Designing a Minibinder for a Sediminibacterium RES Family Protein

A lysine projects from a short helix of the target, amid the charged and nonpolar patches that make up the site. The target is a RES family NAD+ phosphorylase from an unclassified Sediminibacterium, possibly a single domain of it.

Target sequence: MILYRFAHHLFADDLTGTGAKLHGGRWNNIGTNVLYTSGTISLSLLEILVNAGSFEALQPFKLIQLTLPDTASKYQITTKNLKKNWQQDISYTQWMGTEILQEKKALVIECPSAIIPQESNFLLNPLHKDYAKIRMKEVSDFYFDERLFPLVNR

Starting binder: MKLKEEAKEYVKEIFEEFLEMAKDDPKKAAMVRYFKEHLEEDIDEILEYFEDDENDEEVREQLMRWIKVYEKIARLALKDPSELKSYFIYY

Folding the sequences together gives this model.
Amino acid sequence: MILYRFAHHLFADDLTGTGAKLHGGRWNNIGTNVLYTSGTISLSLLEILVNAGSFEALQPFKLIQLTLPDTASKYQITTKNLKKNWQQDISYTQWMGTEILQEKKALVIECPSAIIPQESNFLLNPLHKDYAKIRMKEVSDFYFDERLFPLVNR
Amino acid sequence: MKLKEEAKEYVKEIFEEFLEMAKDDPKKAAMVRYFKEHLEEDIDEILEYFEDDENDEEVREQLMRWIKVYEKIARLALKDPSELKSYFIYY
């Protein structure tokens, strides 16, 4: 299975989830390691566009492809498992994701995207015993189409 | 426990240099201590699952990757802590 993320070129080989640990994300509290990935390049792009502070902030970012082994232990969060307004309640999703990550039973957590809930993001647990089985497949330059960035800079 | 002690001693040596570099800036020194503390926590959690910690090459490589990332973060923070967030965009 191929998973996608964007990362700053200085951290393109970083799979530790330390940035999320230090700053927190939608599905993790500060203090919990996680690597955020998406099932498609387009969803990964949407995720960084809504979280970027400026067009210039994205320019040093590269597209990262990871391989997840077919035997990977998986946990799935579905919209049926979430309260009705979960997309607007970051404290709720941070708590749920942190609890599952700290249990360390699953290498990967599949969760709905808050942007497109019909599609999935994949949270990789860097502290899971099988994490070394995740492989970097490719790091590539990505052209950010200029028409995307008037929406970020508004 | 031998691998754990080796890793923590190596981390101590690296971060003592960073603390010396930050000696005149209390905010940078606090960040360096914070990074060291979090790295040591991660080392403890990685090693929690291994019964034979002396001979697992994958574990040693994983520990070195963690140490290398925190070293890079600390060096960037020592240069300009206000720019650190720009390296990470998460969902």
């Amino acid at each position: 299975m191929i998973l996608y993320r964007f990362a700053h070129h200085l951290f393109a080989d970083d799979l530790t989830g330390t940035g999320a640990k230090l700053h927190g994300g939608r599905w993790n509290n500060i203090g919990t390691n996680v690597l955020y990935t998406s099932g498609t390049i387009s969803l990964s792009l949407l995720e960084i566009l809504v979280n970027a502070g400026s067009f210039e902030a994205l320019q040093p970012f590269k597209l990262i492809q990871l391989t997840l082994p077919d035997t990977a232990s998986k946990y799935q969060i579905t919209t049926k498992n979430l309260k009705k307004n979960w997309q607007q309640d970051i404290s709720y999703t941070q708590w749920m994701g942190t609890e599952i990550l700290q249990e360390k039973k699953a290498l990967v957590i599949e969760c709905p995207s808050a942007i497109i809930p019909q599609e999935s993001n994949f949270l990789l647990n860097p502290l899971h015993k099988d994490y070394a089985k995740i492989r970097m497949k490719e790091v590539s330059d990505f052209y950010f189409d200029e028409r995307l960035f008037p929406l970020v800079n508004r | 426990m031998k691998l754990k002690e080796e890793a923590k001693e190596y981390v101590k040596e690296i971060f003592e240099e960073f603390l010396e570099m930050a000696k005149d800036d209390p905010k940078k020194a606090a960040m360096v201590r914070y990074f060291k503390e979090h790295l040591e926590e991660d080392i403890d959690e990685i090693l929690e699952y291994f019964e034979d910690d002396e001979n697992d090459e994958e574990v040693r490589e994983q520990l070195m990757r963690w140490i290398k990332v925190y070293e890079k973060i600390a060096r960037l923070a020592l240069k300009d802590p206000s720019e650190l967030k720009s390296y990470f965009i998460y969902y």

All structures and changes in binding described here are computed, not measured. The 91-residue binder meets the target, including that lysine, Lys21, with helices 2, 3 and 4 and a C-terminal tail. Each variant mutates the template, the best design so far, and is compared with it.

1. What does Asp42Trp/Val69Thr, in helices 2 and 3, do? Result: It is predicted to destabilize the complex greatly. Trp42 reaches the target's Thr16 and Leu127 and still hydrogen-bonds to Asn33, but forfeits the aspartate's salt bridge to Lys21. Thr69 trades contact with the target's Thr16 for a hydrogen bond to Asp14. The lost charge pair is a plausible cause, though neither mutation is isolated.

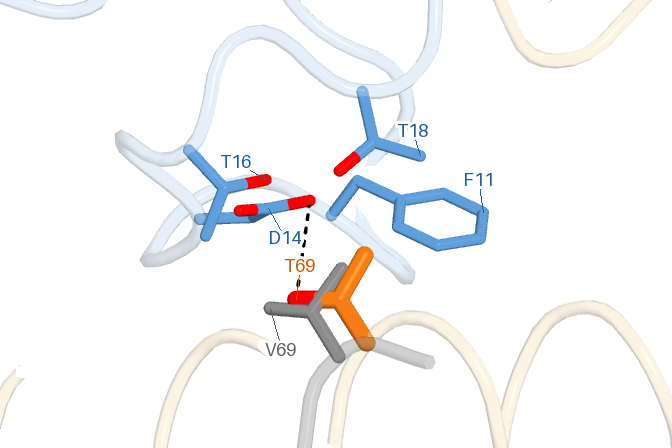
Val69Thr near the target's Phe11, Asp14, Thr16 and Thr18, with the old side chain gray, the new one orange and target residues blue. Each close-up shows one of several predicted models, with close polar atoms joined by dashes; only those that persist from model to model count as bonds in the text.

2. How does Phe88Ser/Tyr91Leu, in the tail, fare? Result: The calculation disfavors it. Ser88 hydrogen-bonds to the target's His23 but gives up the ring's contacts with Phe11 and Gly19. Leu91 leaves the pocket that Tyr91 filled, formed by the target's Tyr36, Thr37, Glu47 and Asn121, and loses the backbone hydrogen bond to Arg26. Either loss could matter.

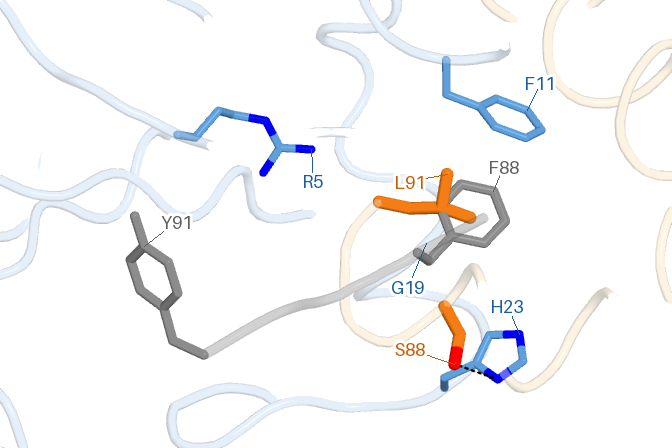
Tyr91Leu and Phe88Ser, with the old binder laid onto the new pose, near the target's Arg5, Phe11, Gly19 and His23.

3. What about Arg75Lys in helix 3? Result: Predicted binding is essentially unchanged. Both side chains are positive, and neither has a lasting contact with the target. The starting design remains the template.

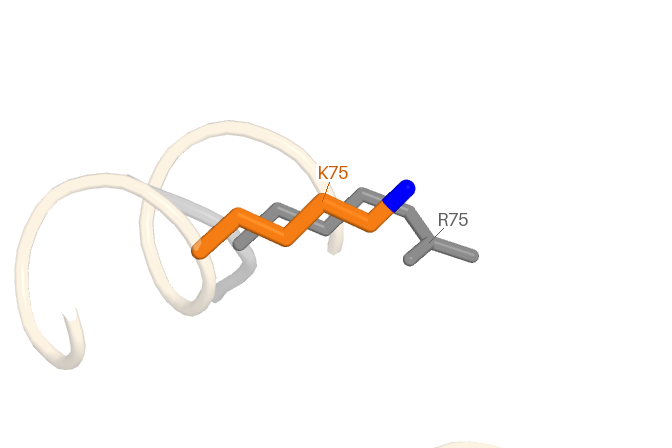
Arg75Lys, with no target residue close enough to draw.

4. What does Tyr91Met do at the tail's tip? Result: This variant is predicted to bind better. Met91 keeps the pocket contacts and the backbone bond to the target's Arg26, losing the hydrogen bond to Ser38. A flexible, unbranched side chain may fit the pocket more comfortably than a rigid ring. Met91 enters the template.

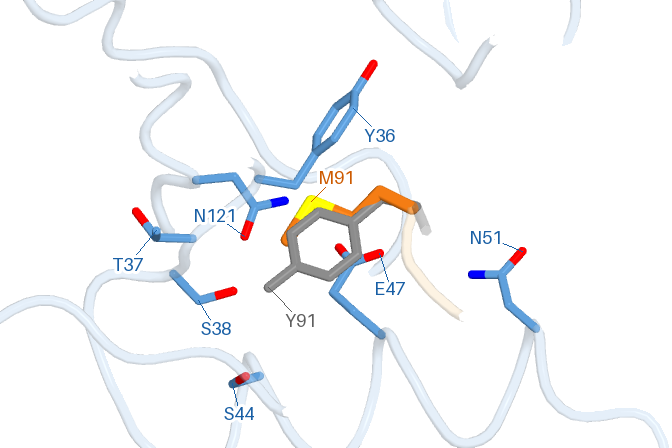
Tyr91Met among the target's Tyr36, Thr37, Ser38, Glu47 and Asn121.

5. How does Ser86Leu in helix 4 compare? Result: It is expected to hurt. Leu86 rests against the target's His8, which serine only grazed, but the binder's Lys85, Tyr87 and Ile89 lose contact with the target's His23, Leu10 and Ile48, respectively. The added bulk may displace its neighbors.

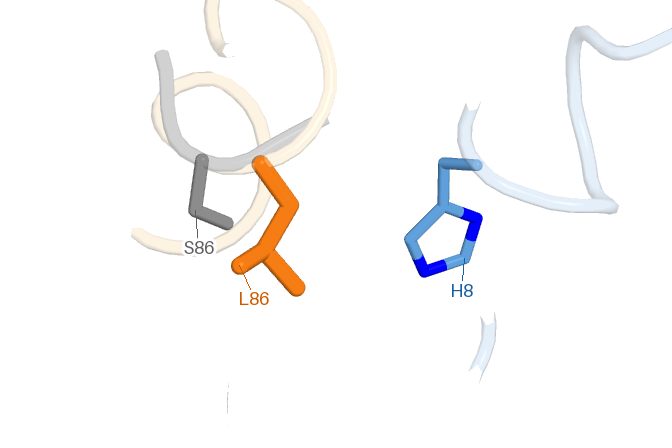
Ser86Leu beside the target's His8.

6. What follows from Ile73Gln in helix 3? Result: The calculation strongly disfavors it. Ile73 nestles among the target's Phe11, Thr18 and Leu22. Gln73 still touches Phe11 and hydrogen-bonds to Thr18 and His23, but loses Leu22. The new bonds probably cannot repay the cost of burying a polar amide in a largely hydrophobic patch.

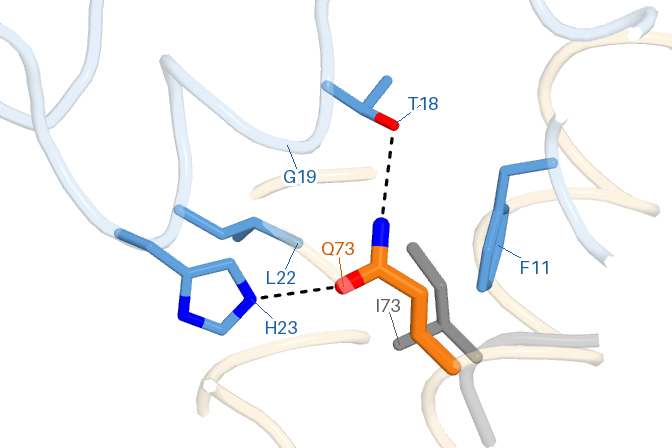
Ile73Gln near the target's Phe11, Thr18, Leu22 and His23.

7. And Ile73Gln/Tyr90Ser, which adds a tail mutation? Result: The pair is predicted to bind worse than the template. Gln73 behaves as before. Ser90 keeps hydrogen bonds to the target's Gly24 and Asn51 but loses the ring's contacts, including Gly19, Ala20 and Tyr36. Glutamine is the likely liability, and the contacts do not clearly explain why the penalty is milder here.

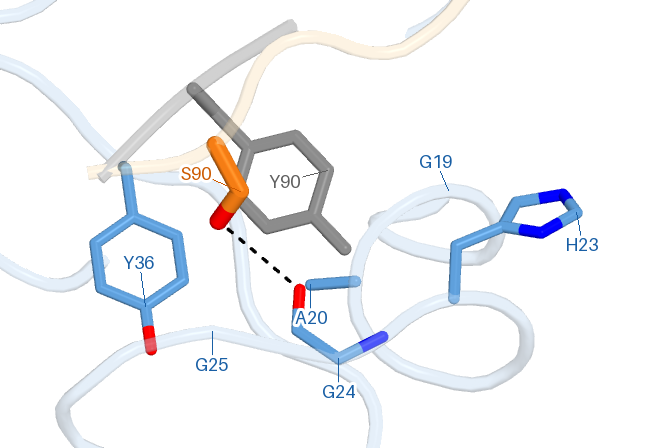
Tyr90Ser near the target's Gly19, Ala20, Gly24 and Tyr36.

8. What does Glu83Asp in helix 4 do? Result: The calculation finds little difference. The side chain shortens but keeps its charge, and neither version engages the target steadily.

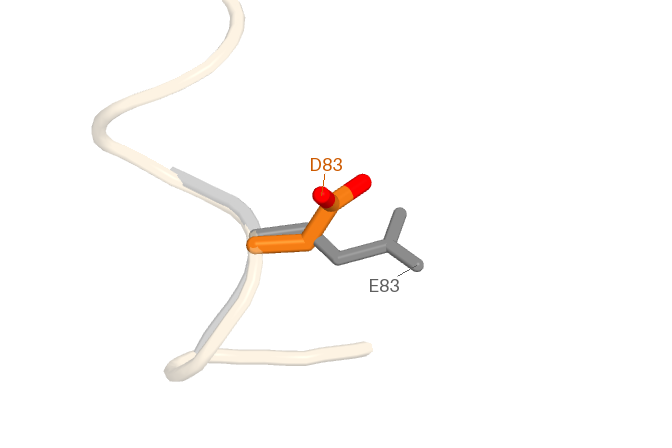
Glu83Asp, with no target residue within drawing range.

9. How does Val69Ala/Leu84Met, in helices 3 and 4, fare? Result: It is predicted to destabilize the complex. Val69 lies against the target's Asp14, Thr16 and Thr18, whereas Ala69 only brushes the first two. Position 84 has no lasting contact with either side chain. The binder shifts, and its Ile73 loses the target's Leu22 while its Phe88 loses Phe11. Valine's bulk may help seat helix 3, though it is not tested alone.

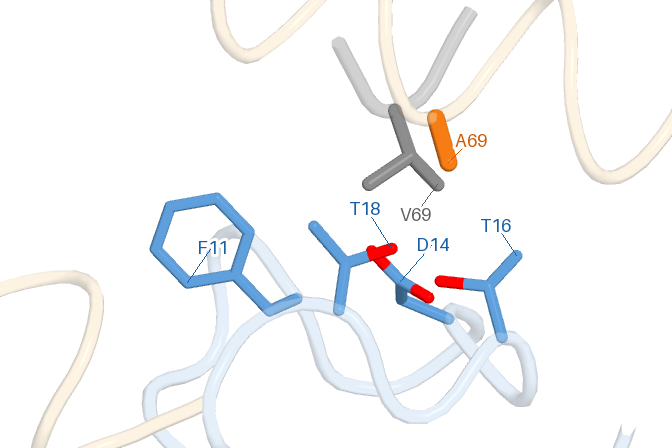
Val69Ala near the target's Phe11, Asp14, Thr16 and Thr18.

10. What about Glu83Asp/Tyr90Ser, in helix 4 and the tail? Result: It is expected neither to help nor to hurt. Asp83 stays clear of the target. Ser90 sheds the ring's contacts, keeping only a backbone hydrogen bond to the target's Asn51. Since Glu83Asp alone is neutral, the tyrosine ring appears dispensable despite all it touches.

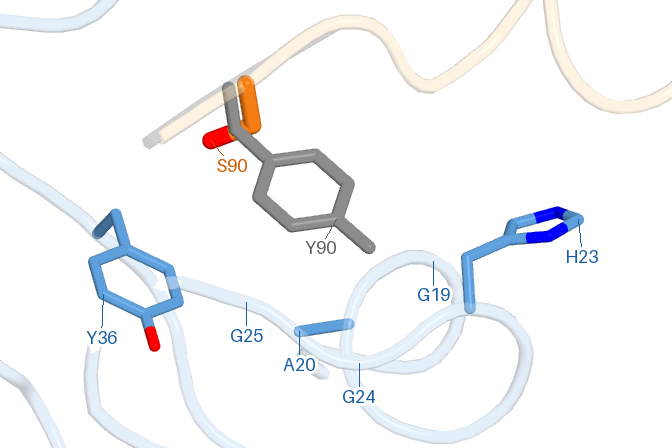
Tyr90Ser beside the target's Gly19, Ala20, Gly24 and Tyr36.

11. What happens with Asp42Tyr/Glu45Leu in helix 2? Result: Predicted binding is much worse. Both new side chains touch the target's Leu127, but the salt bridges to its Lys21 and Lys104 and the hydrogen bond to Asn33 disappear. The binder's Glu41 also releases the target's Lys21. Nonpolar contact seems a poor substitute for acids facing these lysines.

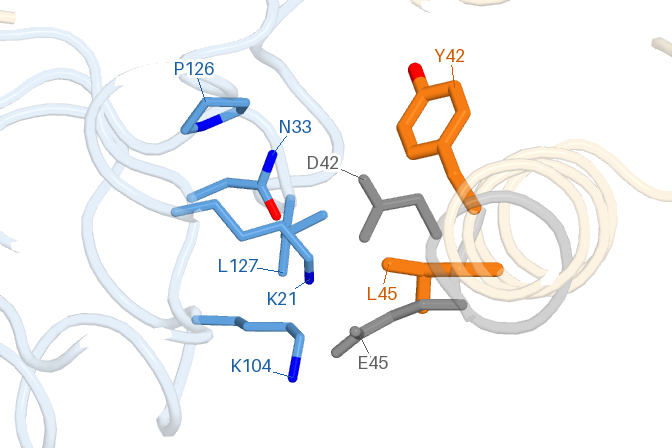
Asp42Tyr and Glu45Leu near the target's Lys21, Asn33, Lys104 and Leu127.

12. How does Asp42Glu/Met91Trp, in helix 2 and the tail, compare? Result: A large destabilization is predicted. Glu42 preserves the bonds to the target's Lys21 and Asn33, but the binder's His38 and Glu41 lose their bonds to that lysine. Trp91 reaches the target's Arg5 and Ser44 while losing Asn121. The longer acid may disturb its neighbors, or the indole may crowd the pocket; this variant cannot separate the two.

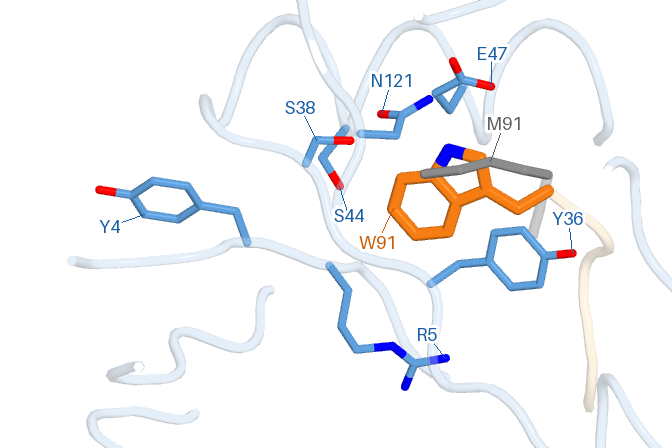
Met91Trp among the target's Arg5, Tyr36, Ser44, Glu47 and Asn121.

13. What does Met91His do alone? Result: It is disfavored by the calculation. His91 hydrogen-bonds to the backbone of the target's Tyr36 but loses Asn121 and the backbone bond to Arg26. The binder's Ile73 also slips from the target's Thr18 and Leu22. A shorter, polar ring may seat the tail less well.

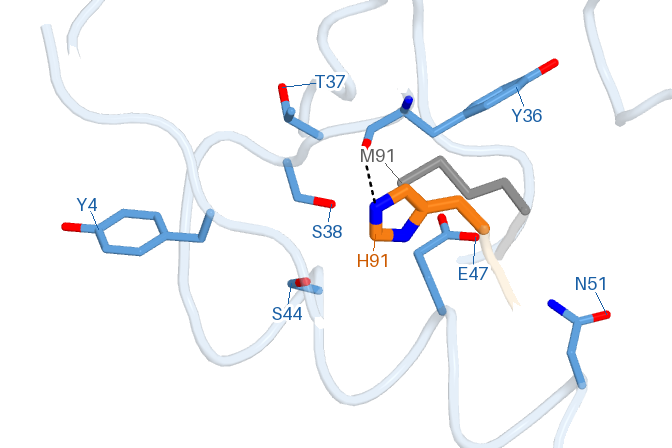
Met91His among the target's Tyr36, Thr37, Ser38 and Glu47.

14. What about Tyr49Ala/Trp66Glu, in helices 2 and 3? Result: The pair is expected to hurt. Position 49 exchanges the target's Lys129 for Lys104. Glu66 keeps the target's Thr16 and hydrogen-bonds to Thr18, but loses tryptophan's contact with Pro126, putting a charge where a broad ring lay. The binder's Asp42 and Glu45 also lose bonds to the target's Asn33 and Lys104, respectively.

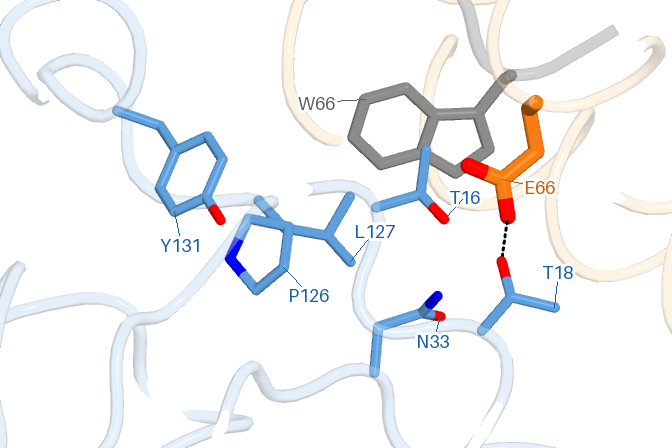
Trp66Glu near the target's Thr16, Thr18, Pro126 and Leu127.

15. And Tyr49Ala by itself? Result: Binding is predicted to stay about the same. Alanine only skims the target's Leu127 and Lys129, so the tyrosine's contact with Lys129 seems to contribute little. This points to Trp66Glu as the main cost in the previous variant. The template still carries only Tyr91Met.

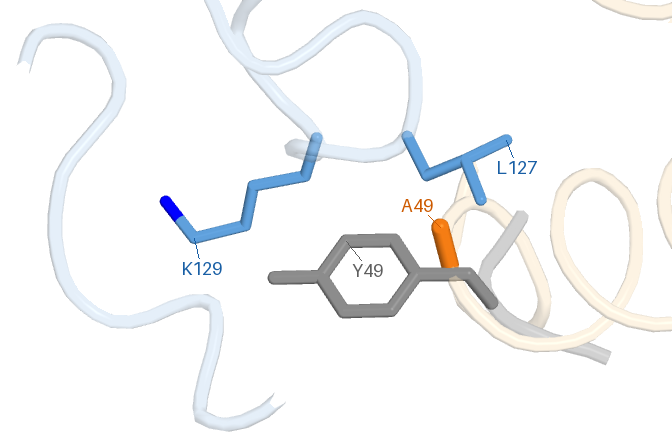
Tyr49Ala beside the target's Leu127 and Lys129.

16. How does His38Tyr/Phe50Asn in helix 2 fare? Result: It is predicted to stabilize the complex. Tyr38 keeps histidine's backbone hydrogen bond to the target's Lys21 and its contacts with Lys21 and Leu22, and extends to Gly31. Asn50 has no lasting contact, where phenylalanine merely grazed the target's Lys129. The longer ring at 38 may help, but neither mutation is isolated. Both join the template.

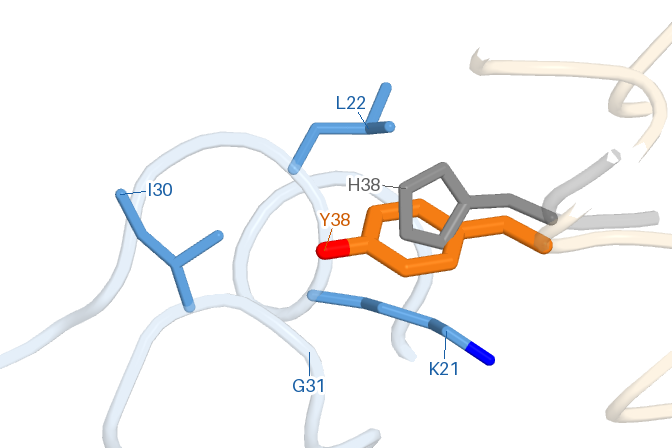
His38Tyr near the target's Lys21, Leu22, Ile30 and Gly31.

17. What does Glu41Ser/Trp66Tyr, in helices 2 and 3, do? Result: The calculation shows no clear preference. Ser41 replaces a salt bridge to the target's Lys21 with a hydrogen bond. Tyr66 loses the target's Pro126 but still covers Thr16 and Leu127. Each seems to preserve enough of the old role, and the template stays as it is.

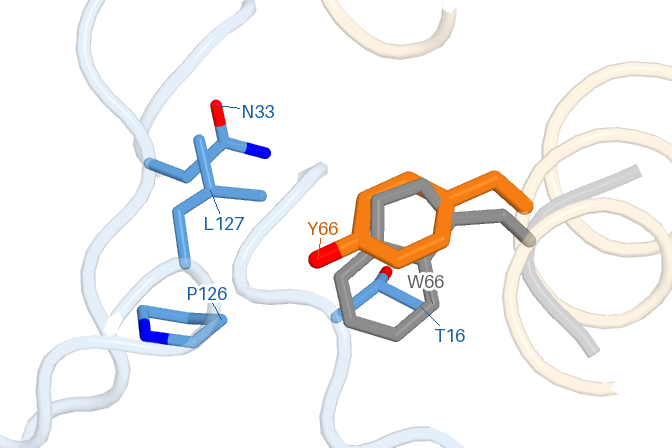
Trp66Tyr near the target's Thr16, Asn33, Pro126 and Leu127.

The best design overall is variant 16, carrying His38Tyr/Phe50Asn/Tyr91Met. It is predicted to bind better than the start, with a confidently modelled interface.

Final binder: MKLKEEAKEYVKEIFEEFLEMAKDDPKKAAMVRYFKEYLEEDIDEILEYNEDDENDEEVREQLMRWIKVYEKIARLALKDPSELKSYFIYM

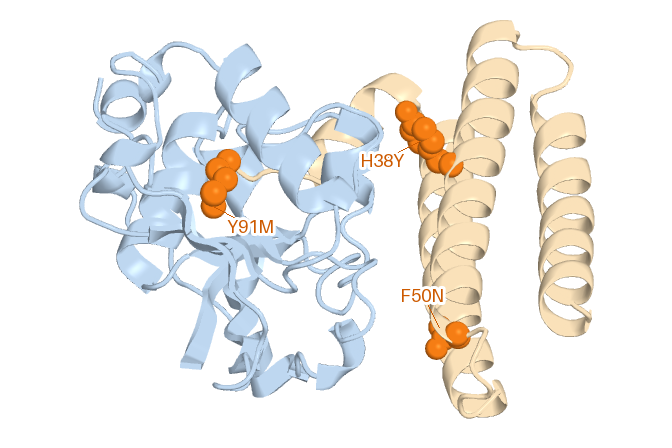
The final complex, with the target pale blue, the binder pale orange and side chains that differ from the start as orange spheres.

The predictions favor a hydrophobic center: binder Ile73 against the target's Phe11 and Leu22, probably supported by Val69 and Phe88, with an aromatic ring at 66 near the target's Thr16 and Leu127. They favor keeping Asp42 and Glu45 opposite the target's Lys21 and Lys104, although these positions were changed only in combinations. Binder Tyr38 is favored when paired with Asn50. At the tail's tip, methionine is the preferred side chain for the pocket beside the target's Tyr36, with its backbone bonded to Arg26.

Binder positions 49, 75, 83 and 90, and perhaps 41, tolerate the replacements tried. The predictions argue against glutamine at 73, leucine at 86 and histidine at 91, and, less directly, against a charge at 66, rings at 42, and leucine or tryptophan at 91.